# Interface edits in a minibinder for a CENP-V/GFA domain-containing protein

The target was a CENP-V/GFA domain-containing protein from leotiomyceta.

Target sequence: MPSSSCLCGSNLISYTGTPTLKFRCHCTDERKLTGAAFALNVLWPSTTLSVVSGALKVWGKDVENGNTISNHSCGECGSLLYRTSTGYPGMMVLKAGCMDDGVEATKEFVPEVEIYTRSRAPWVPAVEGSVQEWAGFGSGAEGVAQK

Starting binder sequence: GNELLAGSSQEELDEIMEELRRRSRSHPRAQQMYQIFLEKYRRVMGQEPNEEVLQEAAAIVQFLRQFIQRALEDARRERRRRRRRRRQ

In silico complex, binder last:
């Protein structure tokens, strides 16, 4: 059974099927949450996920488009396991870095979309073949707001 | 448009996908995402039909519908803002 867990092991999430979308997010919130230049995200229907053990700490933040994004993390070790958004009800965004099968589970993981590319670190190239979105999903590759 | 599609039949999902094709045709970014999700939908629906296959297909259609609706709403809001600035 495929699973995702926090670093200390006290929280375990199982999931089934194939992800709905694989994407990279460059937004500054994700960079702060993960401590990385971008987040590696895997979108799943909530009906395909189960919290098998432990309890996650939840912290929500209102974002620019009027939605609330909730961060589900381990209260002991701080691992961020997944995020949810009121803008995409019924969906959960797993952090690929917490998947237990590691490289084997994600060897087919190539981002299909990159979002918030307006915040891309200049030394991080675009994933070849992926759709580039200047801001959130649907915002356009070049960003009409190129200044 | 944000209702969950769990429990939908293949025929219902096919009808929604056709509607999304028409709605995305004139909006290039919606069209790009439609093509990505059409490929996913075809791949899932090419499998032996069962409840899990239909649930996976429903998730694809549900996310795409939410995406296209938001993309079209944002485009309408941007056109309204541009017209207001011109008049002022």
């Amino acid at each position: 059974m495929p699973s995702s867990s926090c670093l200390c092991g006290s929280n375990l999430i199982s999931y089934t099927g194939t992800p709905t979308l694989k994407f990279r997010c460059h937004c500054t919130d994700e960079r702060k949450l993960t401590g990385a230049a971008f987040a590696l995200n895997v979108l799943w229907p909530s009906t395909t996920l189960s919290v098998v053990s432990g309890a996650l700490k939840v912290w929500g933040k209102d974002v620019e488009n009027g939605n609330t994004i909730s961060n589900h993390s381990c209260g002991e070790c701080g691992s961020l396991l997944y995020r949810t958004s009121t803008g995409y009800p019924g969906m959960m965004v797993l952090k690929a870095g917490c998947m237990d099968d590691g490289v084997e589970a994600t060897k087919e993981f190539v981002p299909e979309v990159e979002i918030y590319t307006r915040s891309r670190a200049p030394w991080v190239p675009a994933v070849e073949g992926s759709v580039q979105e200047w801001a959130g999903f649907g915002s356009g590759a070049e960003g009409v707001a190129q200044k | 448009g944000n209702e969950l599609l769990a429990g939908s039949s293949q025929e219902e999902l096919d009808e929604i996908m056709e509607e999304l094709r028409r709605r995305s045709r004139s909006h290039p970014r919606a069209q790009q995402m439609y093509q990505i999700f059409l490929e996913k939908y075809r791949r899932v629906m090419g499998q032996e039909p069962n409840e899990e296959v239909l649930q996976e297909a429903a998730a694809i259609v549900q996310f795409l519908r939410q995406f296209i609706q938001r993309a079209l709403e944002d485009a309408r809001r941007e056109r309204r803002r541009r017209r207001r600035r011109r008049r002022q």

All structures and effects on binding described here were predicted by a model, not measured in a laboratory.

## Glutamate 56 to aspartate and glutamine 62 to isoleucine

The first design changed glutamate 56 to aspartate and glutamine 62 to isoleucine, giving a large predicted loss against its parent, the starting binder. From the binder's third helix, Glu56 and Gln62 had hydrogen-bonded to the target backbone at Thr18 and Pro89, respectively. The edited binder could not be placed reliably. Aspartate has less reach and isoleucine lacks a polar side chain, so either edit may have removed an anchor.

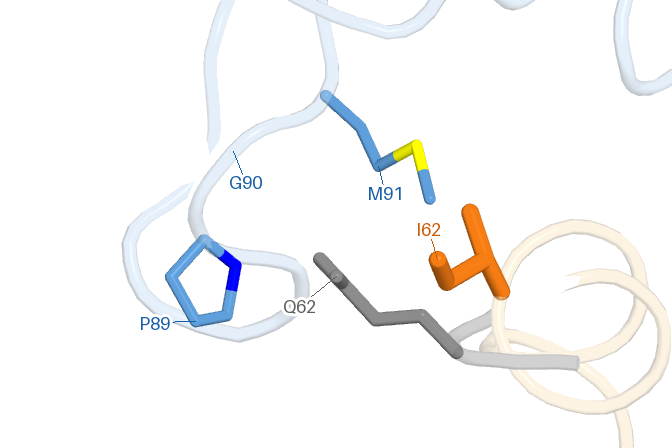
Glutamine 62 (gray) to isoleucine (orange), overlaid on the parent's pose, with target Pro89, Gly90 and Met91 in blue. Throughout, dashed lines are the polar contacts of just the one model drawn; the text counts only contacts that most of the models share.

## Phenylalanine 63 to tyrosine

Changing phenylalanine 63 to tyrosine was predicted to destabilize the complex. In the parent, this third-helix ring lay against target Leu21, Leu43, Tyr88 and Phe137, whereas the new design's position was uncertain. Tyrosine adds a hydroxyl, which such a hydrophobic patch may accommodate poorly.

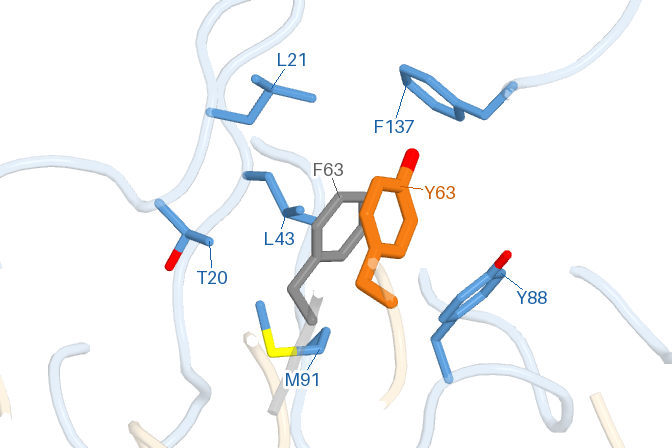
Phenylalanine 63 to tyrosine, with target Leu21, Leu43, Tyr88 and Phe137.

## Leucine 4 to isoleucine

The edit of leucine 4 to isoleucine was predicted to be neutral and was not retained. Both isomers touched target Pro89 from a loop near the binder's N-terminus, suggesting that this contact tolerated different branching. Elsewhere, binder Lys40 lost its hydrogen bond to the backbone of target Thr20 without evident cost.

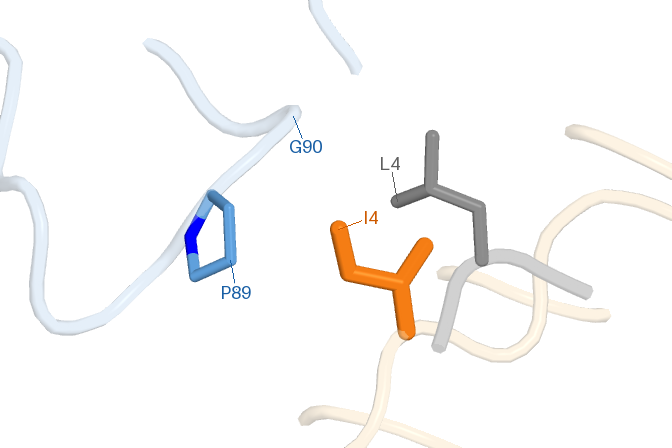
Leucine 4 to isoleucine, beside target Pro89 and Gly90.

## Alanine 59 to isoleucine and isoleucine 60 to serine

A design combining alanine 59 to isoleucine with isoleucine 60 to serine was far inferior by the score. On the third helix, Ala59 had rested against target Pro45, while Ile60 only grazed target Thr20. No dependable arrangement emerged afterward. Crowding at position 59 or lost hydrophobic bulk at position 60 could have been responsible.

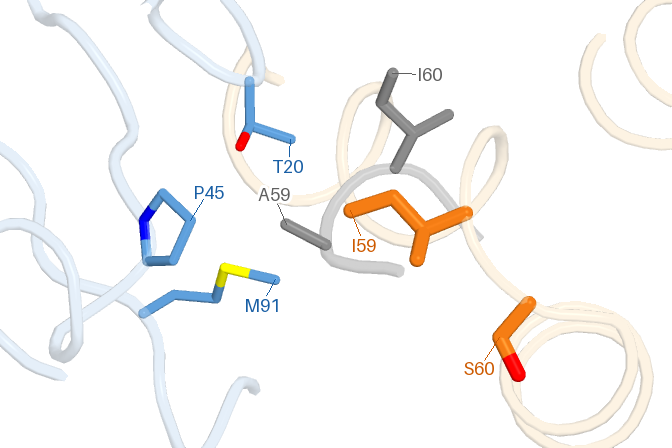
Alanine 59 to isoleucine and isoleucine 60 to serine, overlaid on the parent's pose, with target Thr20, Pro45 and Met91.

## Methionine 33 to leucine and glutamine 66 to glutamate

Editing methionine 33 to leucine and glutamine 66 to glutamate produced a predicted loss. Met33, on the second helix, had contacted target Val113, and Gln66, on the third, target Tyr88. The new contacts were unresolved. Leucine's shorter reach and a negative charge beside an aromatic ring were both plausible causes.

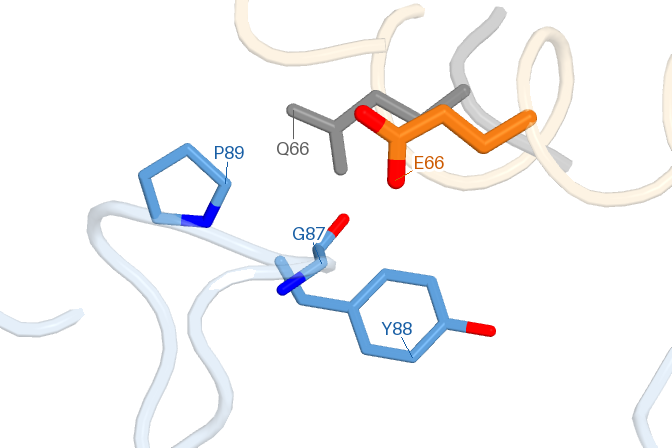
Glutamine 66 to glutamate, with target Gly87, Tyr88 and Pro89.

## Glutamate 56 to proline and phenylalanine 67 to histidine

Together, glutamate 56 to proline and phenylalanine 67 to histidine were predicted to be strongly deleterious. The parent's Glu56 had bonded to the backbone of target Thr18, and its Phe67 had covered target Phe137 and Gly138. The model found no convincing fit for this design. Proline may have distorted the third helix, or histidine may have been too polar for that surface.

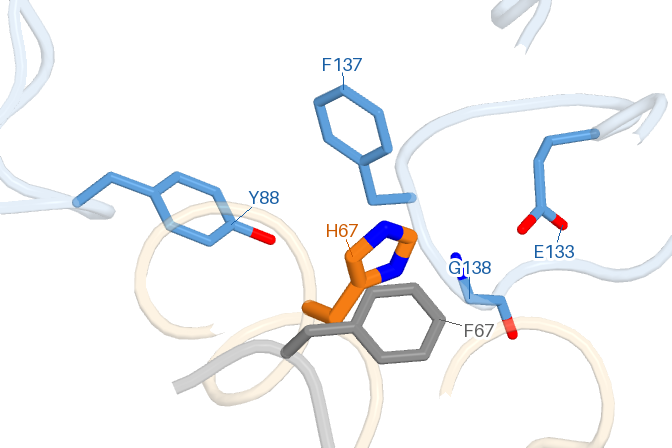
Phenylalanine 67 to histidine, superimposed on the parent's pose, with target Glu133, Phe137 and Gly138.

## Lysine 40 to isoleucine

A large predicted loss followed the edit of lysine 40 to isoleucine. This second-helix lysine had lain against target Thr20, bonded to its backbone and formed a salt bridge with target Glu112. Isoleucine can supply neither polar interaction, which probably explained why the binder no longer had a well-defined position.

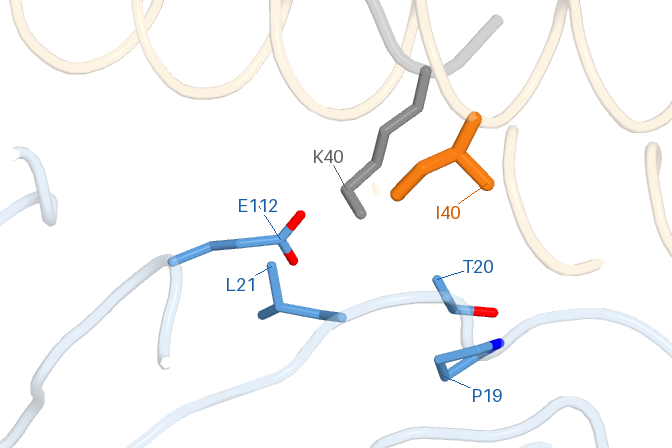
Lysine 40 to isoleucine, near target Thr20 and Glu112.

## Phenylalanine 63 to histidine

Changing phenylalanine 63 to histidine was predicted to destabilize the complex severely. No trustworthy contacts replaced those of the phenyl ring with target Leu21, Leu43, Tyr88 and Phe137. Histidine is aromatic but smaller and more polar, so aromatic character alone appeared insufficient.

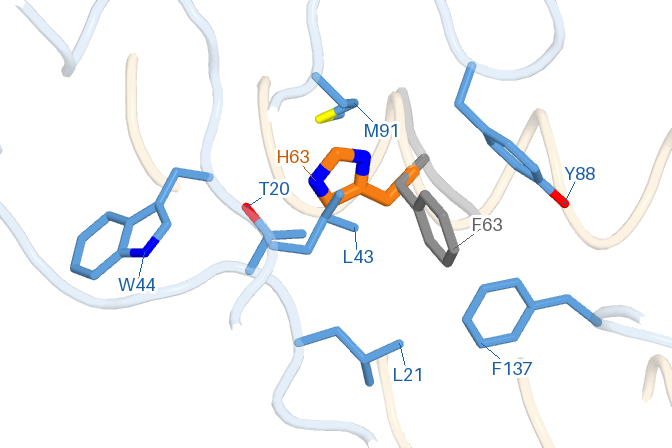
Phenylalanine 63 to histidine, overlaid on the parent's pose, with target Leu21, Leu43, Tyr88 and Phe137.

## Phenylalanine 63 to serine

The design carrying phenylalanine 63 to serine was far inferior to the parent by the score. Its placement on the target was unreliable. A small hydroxyl-bearing side chain would presumably leave bare the target leucines and aromatic rings that phenylalanine had covered.

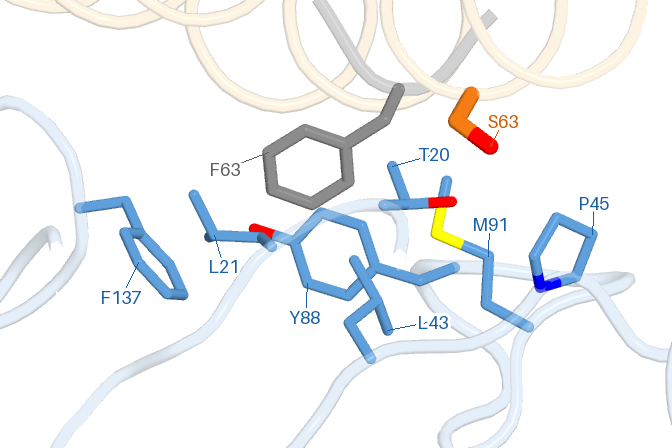
Phenylalanine 63 to serine, among target Leu21, Leu43, Tyr88 and Phe137.

## Phenylalanine 37 to tryptophan and glutamate 56 to leucine

Pairing phenylalanine 37 to tryptophan with glutamate 56 to leucine gave a large predicted loss. Binder Phe37 had met target Thr20 and Leu21 from the second helix, and Glu56 had bonded to the backbone of target Thr18. Neither replacement could be located with confidence. Tryptophan may have been too bulky, and leucine could not keep the bond, but their effects were not separated.

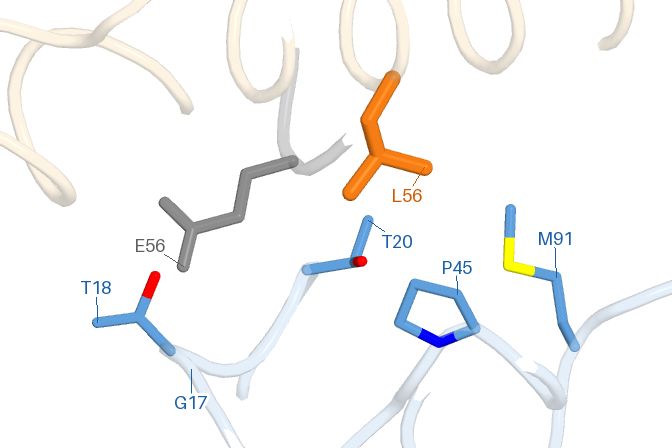
Glutamate 56 to leucine, superimposed on the parent's pose, with target Thr18, Thr20 and Pro45.

## Arginine 29 to asparagine

The edit of arginine 29 to asparagine was predicted to be highly deleterious. Arg29 had extended from the second helix across target loop residues Gly140 and Ala141, and without it the binding mode was uncertain. Asparagine may have been too short to reach this loop, although the lost charge could also have mattered.

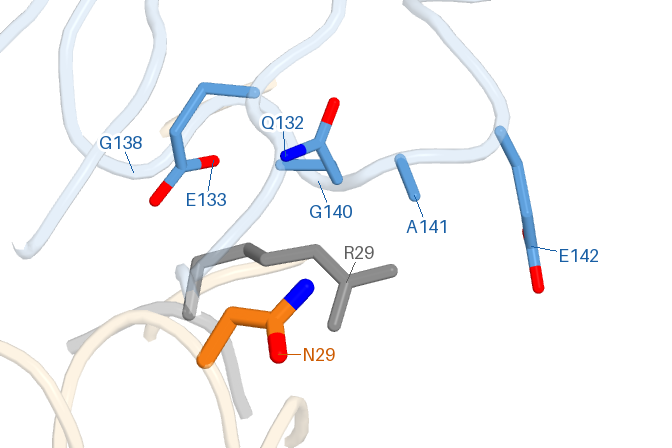
Arginine 29 to asparagine, with target Glu133, Gly140 and Ala141.

## Glutamate 56 to lysine and phenylalanine 63 to arginine

Glutamate 56 to lysine and phenylalanine 63 to arginine were jointly predicted to destabilize the complex greatly. One edit reversed the charge of the residue bonded to target Thr18, and the other put a charge where a ring had met the target's hydrophobic patch. No reliable complex resulted. Earlier edits at position 63 suggested that arginine alone could have sufficed, but this design did not isolate it.

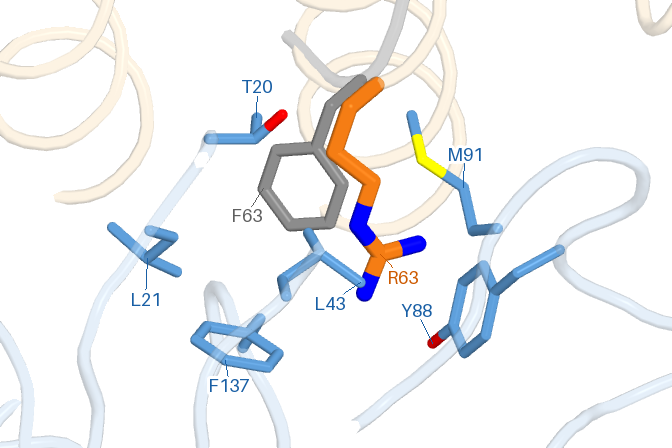
Phenylalanine 63 to arginine, with target Leu21, Leu43, Tyr88 and Phe137.

## Lysine 40 to tyrosine

By the score, changing lysine 40 to tyrosine was far inferior. The lysine's contacts with target Thr20 and Glu112 gave way to an ill-defined interface. Tyrosine can donate a hydrogen bond but carries no positive charge, which pointed to the salt bridge as the important loss.

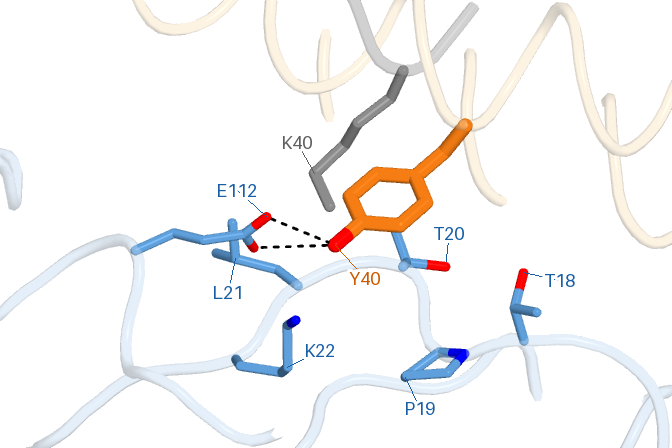
Lysine 40 to tyrosine, beside target Thr20, Lys22 and Glu112.

## Lysine 40 to arginine

Changing lysine 40 to arginine was predicted to stabilize the complex, and this design became the parent. Arg40 kept the salt bridge with target Glu112 and the contact with Thr20, though in this model it lacked the backbone hydrogen bond and approached the positive target Lys22.

The binder also shifted. Its Arg29 gained a salt bridge with target Glu133, its Ile36 met target Glu112, and its Arg43 met target Thr18. In exchange, Gln62 lost its bond to target Pro89, Phe63 left target Leu21, and Arg70 stopped packing against target Tyr88. Keeping the charge on a longer side chain may have allowed a better overall fit.

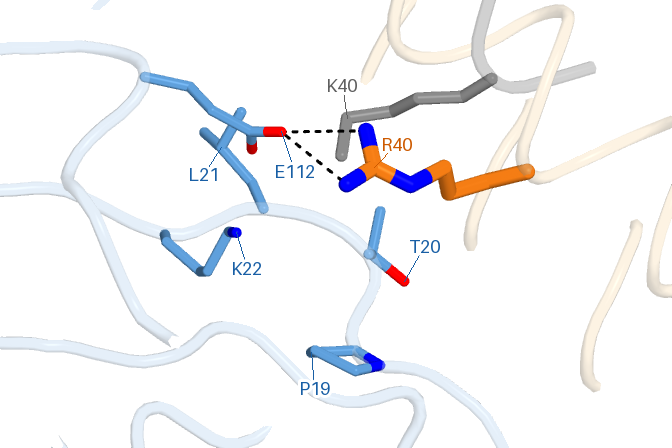
Lysine 40 to arginine, with target Thr20, Lys22 and Glu112.

## Phenylalanine 63 to tryptophan

In the new parent, editing phenylalanine 63 to tryptophan caused a large predicted loss. Phe63 had been nestled against target Leu43, Tyr88, Met91 and Phe137, whereas the tryptophan design could not be positioned reliably. The double ring was probably too large, implying that the site restricted size as well as polarity.

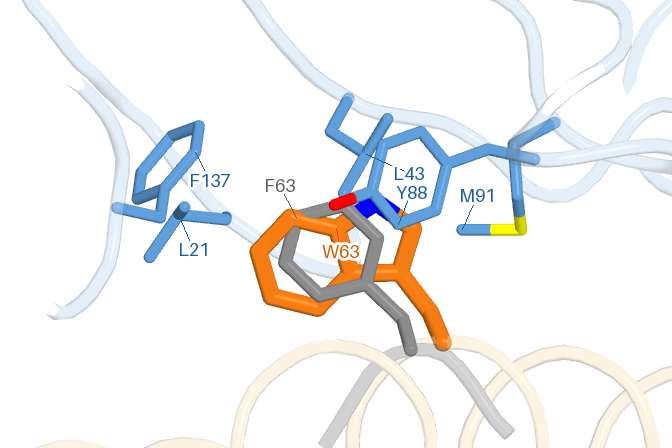
Phenylalanine 63 to tryptophan, among target Leu43, Tyr88, Met91 and Phe137.

## Aspartate 74 to threonine

The edit of aspartate 74 to threonine was predicted to be beneficial and was carried forward with Arg40. Farther along the third helix, Asp74 had only brushed target Gly138, Ser139 and Gly140. Thr74 formed a hydrogen bond to the Gly138 backbone. Its hydroxyl can donate a hydrogen bond, unlike a charged carboxylate, and may therefore have suited this loop better.

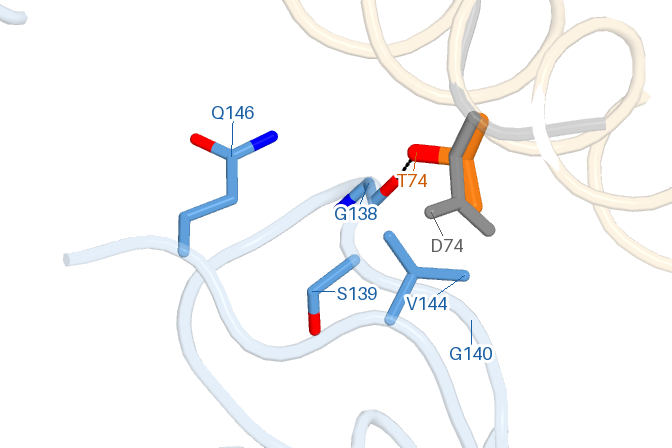
Aspartate 74 to threonine, near target Gly138, Ser139, Gly140 and Val144.

## Glutamine 32 to arginine and phenylalanine 67 to tyrosine

The design with glutamine 32 to arginine and phenylalanine 67 to tyrosine was superior by the score, and both edits entered the parent. On the second helix, Arg32 preserved glutamine's bond to the backbone of target Gly129 and its contact with target Val131. Tyr67 stayed against target Phe137 and Gly138 and added a hydrogen bond to target Glu133. Binder Ile60 also reached target Met91, and Arg70 bonded to the backbone of target Phe137. The added hydroxyl was a plausible contributor, but neither edit was tested alone.

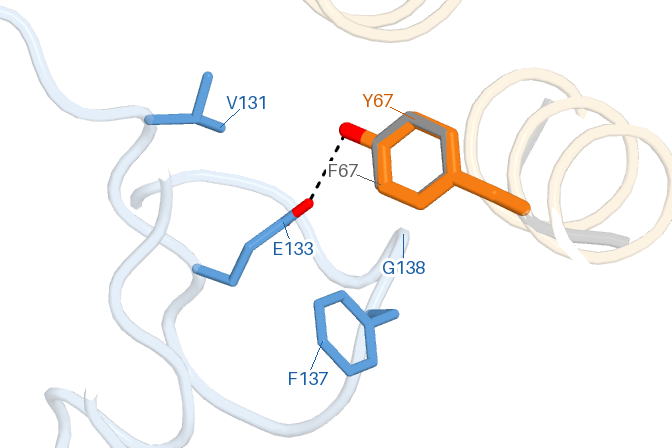
Phenylalanine 67 to tyrosine, with target Val131, Glu133, Phe137 and Gly138.

## Alanine 59 to leucine

Changing alanine 59 to leucine brought no clear predicted gain or loss, so alanine remained. Ala59 had touched target Gly90 and Met91, while Leu59 touched target Pro45 and Gly90. Binder Gln62 recovered its bond to target Pro89, but Ile60 and Arg70 gave up their newly acquired contacts. These exchanges may have cancelled out.

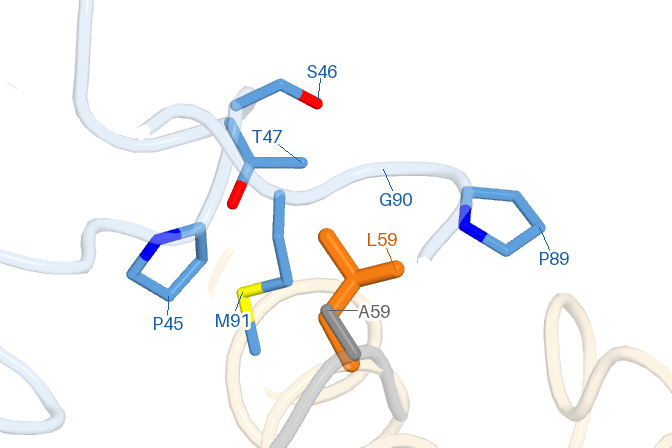
Alanine 59 to leucine, beside target Pro45, Gly90 and Met91.

## Tyrosine 67 to glutamine and arginine 77 to glycine

Combining tyrosine 67 to glutamine with arginine 77 to glycine was predicted to be strongly deleterious. Tyr67 had engaged target Glu133, Phe137 and Gly138, whereas Arg77 made only marginal contact with target Val144. The resulting interface was uncertain. Removing the ring may have cost packing, and glycine may have loosened the third helix.

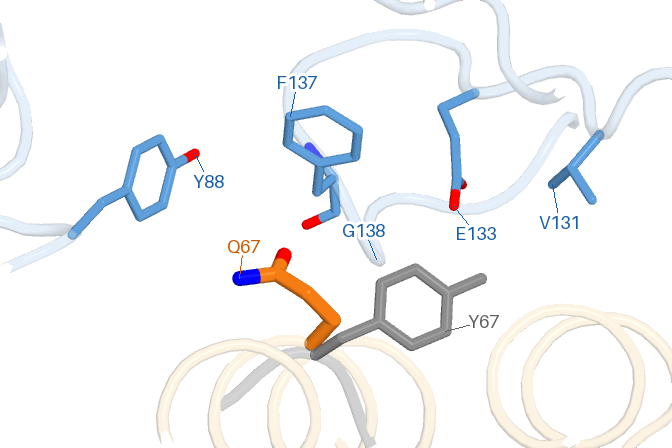
Tyrosine 67 to glutamine, with target Glu133, Phe137 and Gly138.

## The final design and the target's preferences

The best design carried glutamine 32 to arginine, lysine 40 to arginine, phenylalanine 67 to tyrosine and aspartate 74 to threonine. It was far superior to the starting binder by the score, and its interface was predicted with confidence.

Final binder sequence: GNELLAGSSQEELDEIMEELRRRSRSHPRAQRMYQIFLERYRRVMGQEPNEEVLQEAAAIVQFLRQYIQRALETARRERRRRRRRRRQ

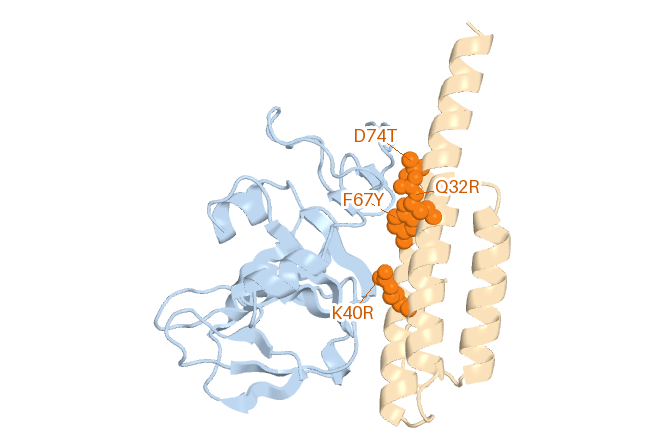
The final complex, with the target in pale blue, the binder in pale orange and side chains that differ from the start as orange spheres.

The predictions favored an interface carried by the binder's second and third helices. Its hydrophobic contacts set Phe63 against target Leu43, Tyr88 and Phe137, with Met33 and Phe37 against target Leu21. Position 63 appeared to need a nonpolar ring of phenylalanine's size, since smaller, larger and more polar replacements were all predicted losses.

Around this patch, the predictions favored polar side chains with a partner in reach. Position 40 called for a positive charge near target Glu112, preferably arginine, which also bonded to the backbone of target Thr20 in the final model. Position 29 suited a long, positive arginine spanning target Glu133, Gly140 and Ala141, and position 74 suited a hydroxyl directed at the backbone of target Gly138. Tyr67, favored together with Arg32, supplied both a ring for target Phe137 and a hydroxyl for target Glu133.

Isoleucine at position 4 and leucine at position 59 were tolerated without predicted benefit. The predictions argued most directly against replacing Phe63, removing the charge at position 40 or shortening Arg29 to asparagine. Replacing Glu56 or placing histidine or glutamine at position 67 also accompanied large predicted losses, but only in paired edits, so those cautions were less certain.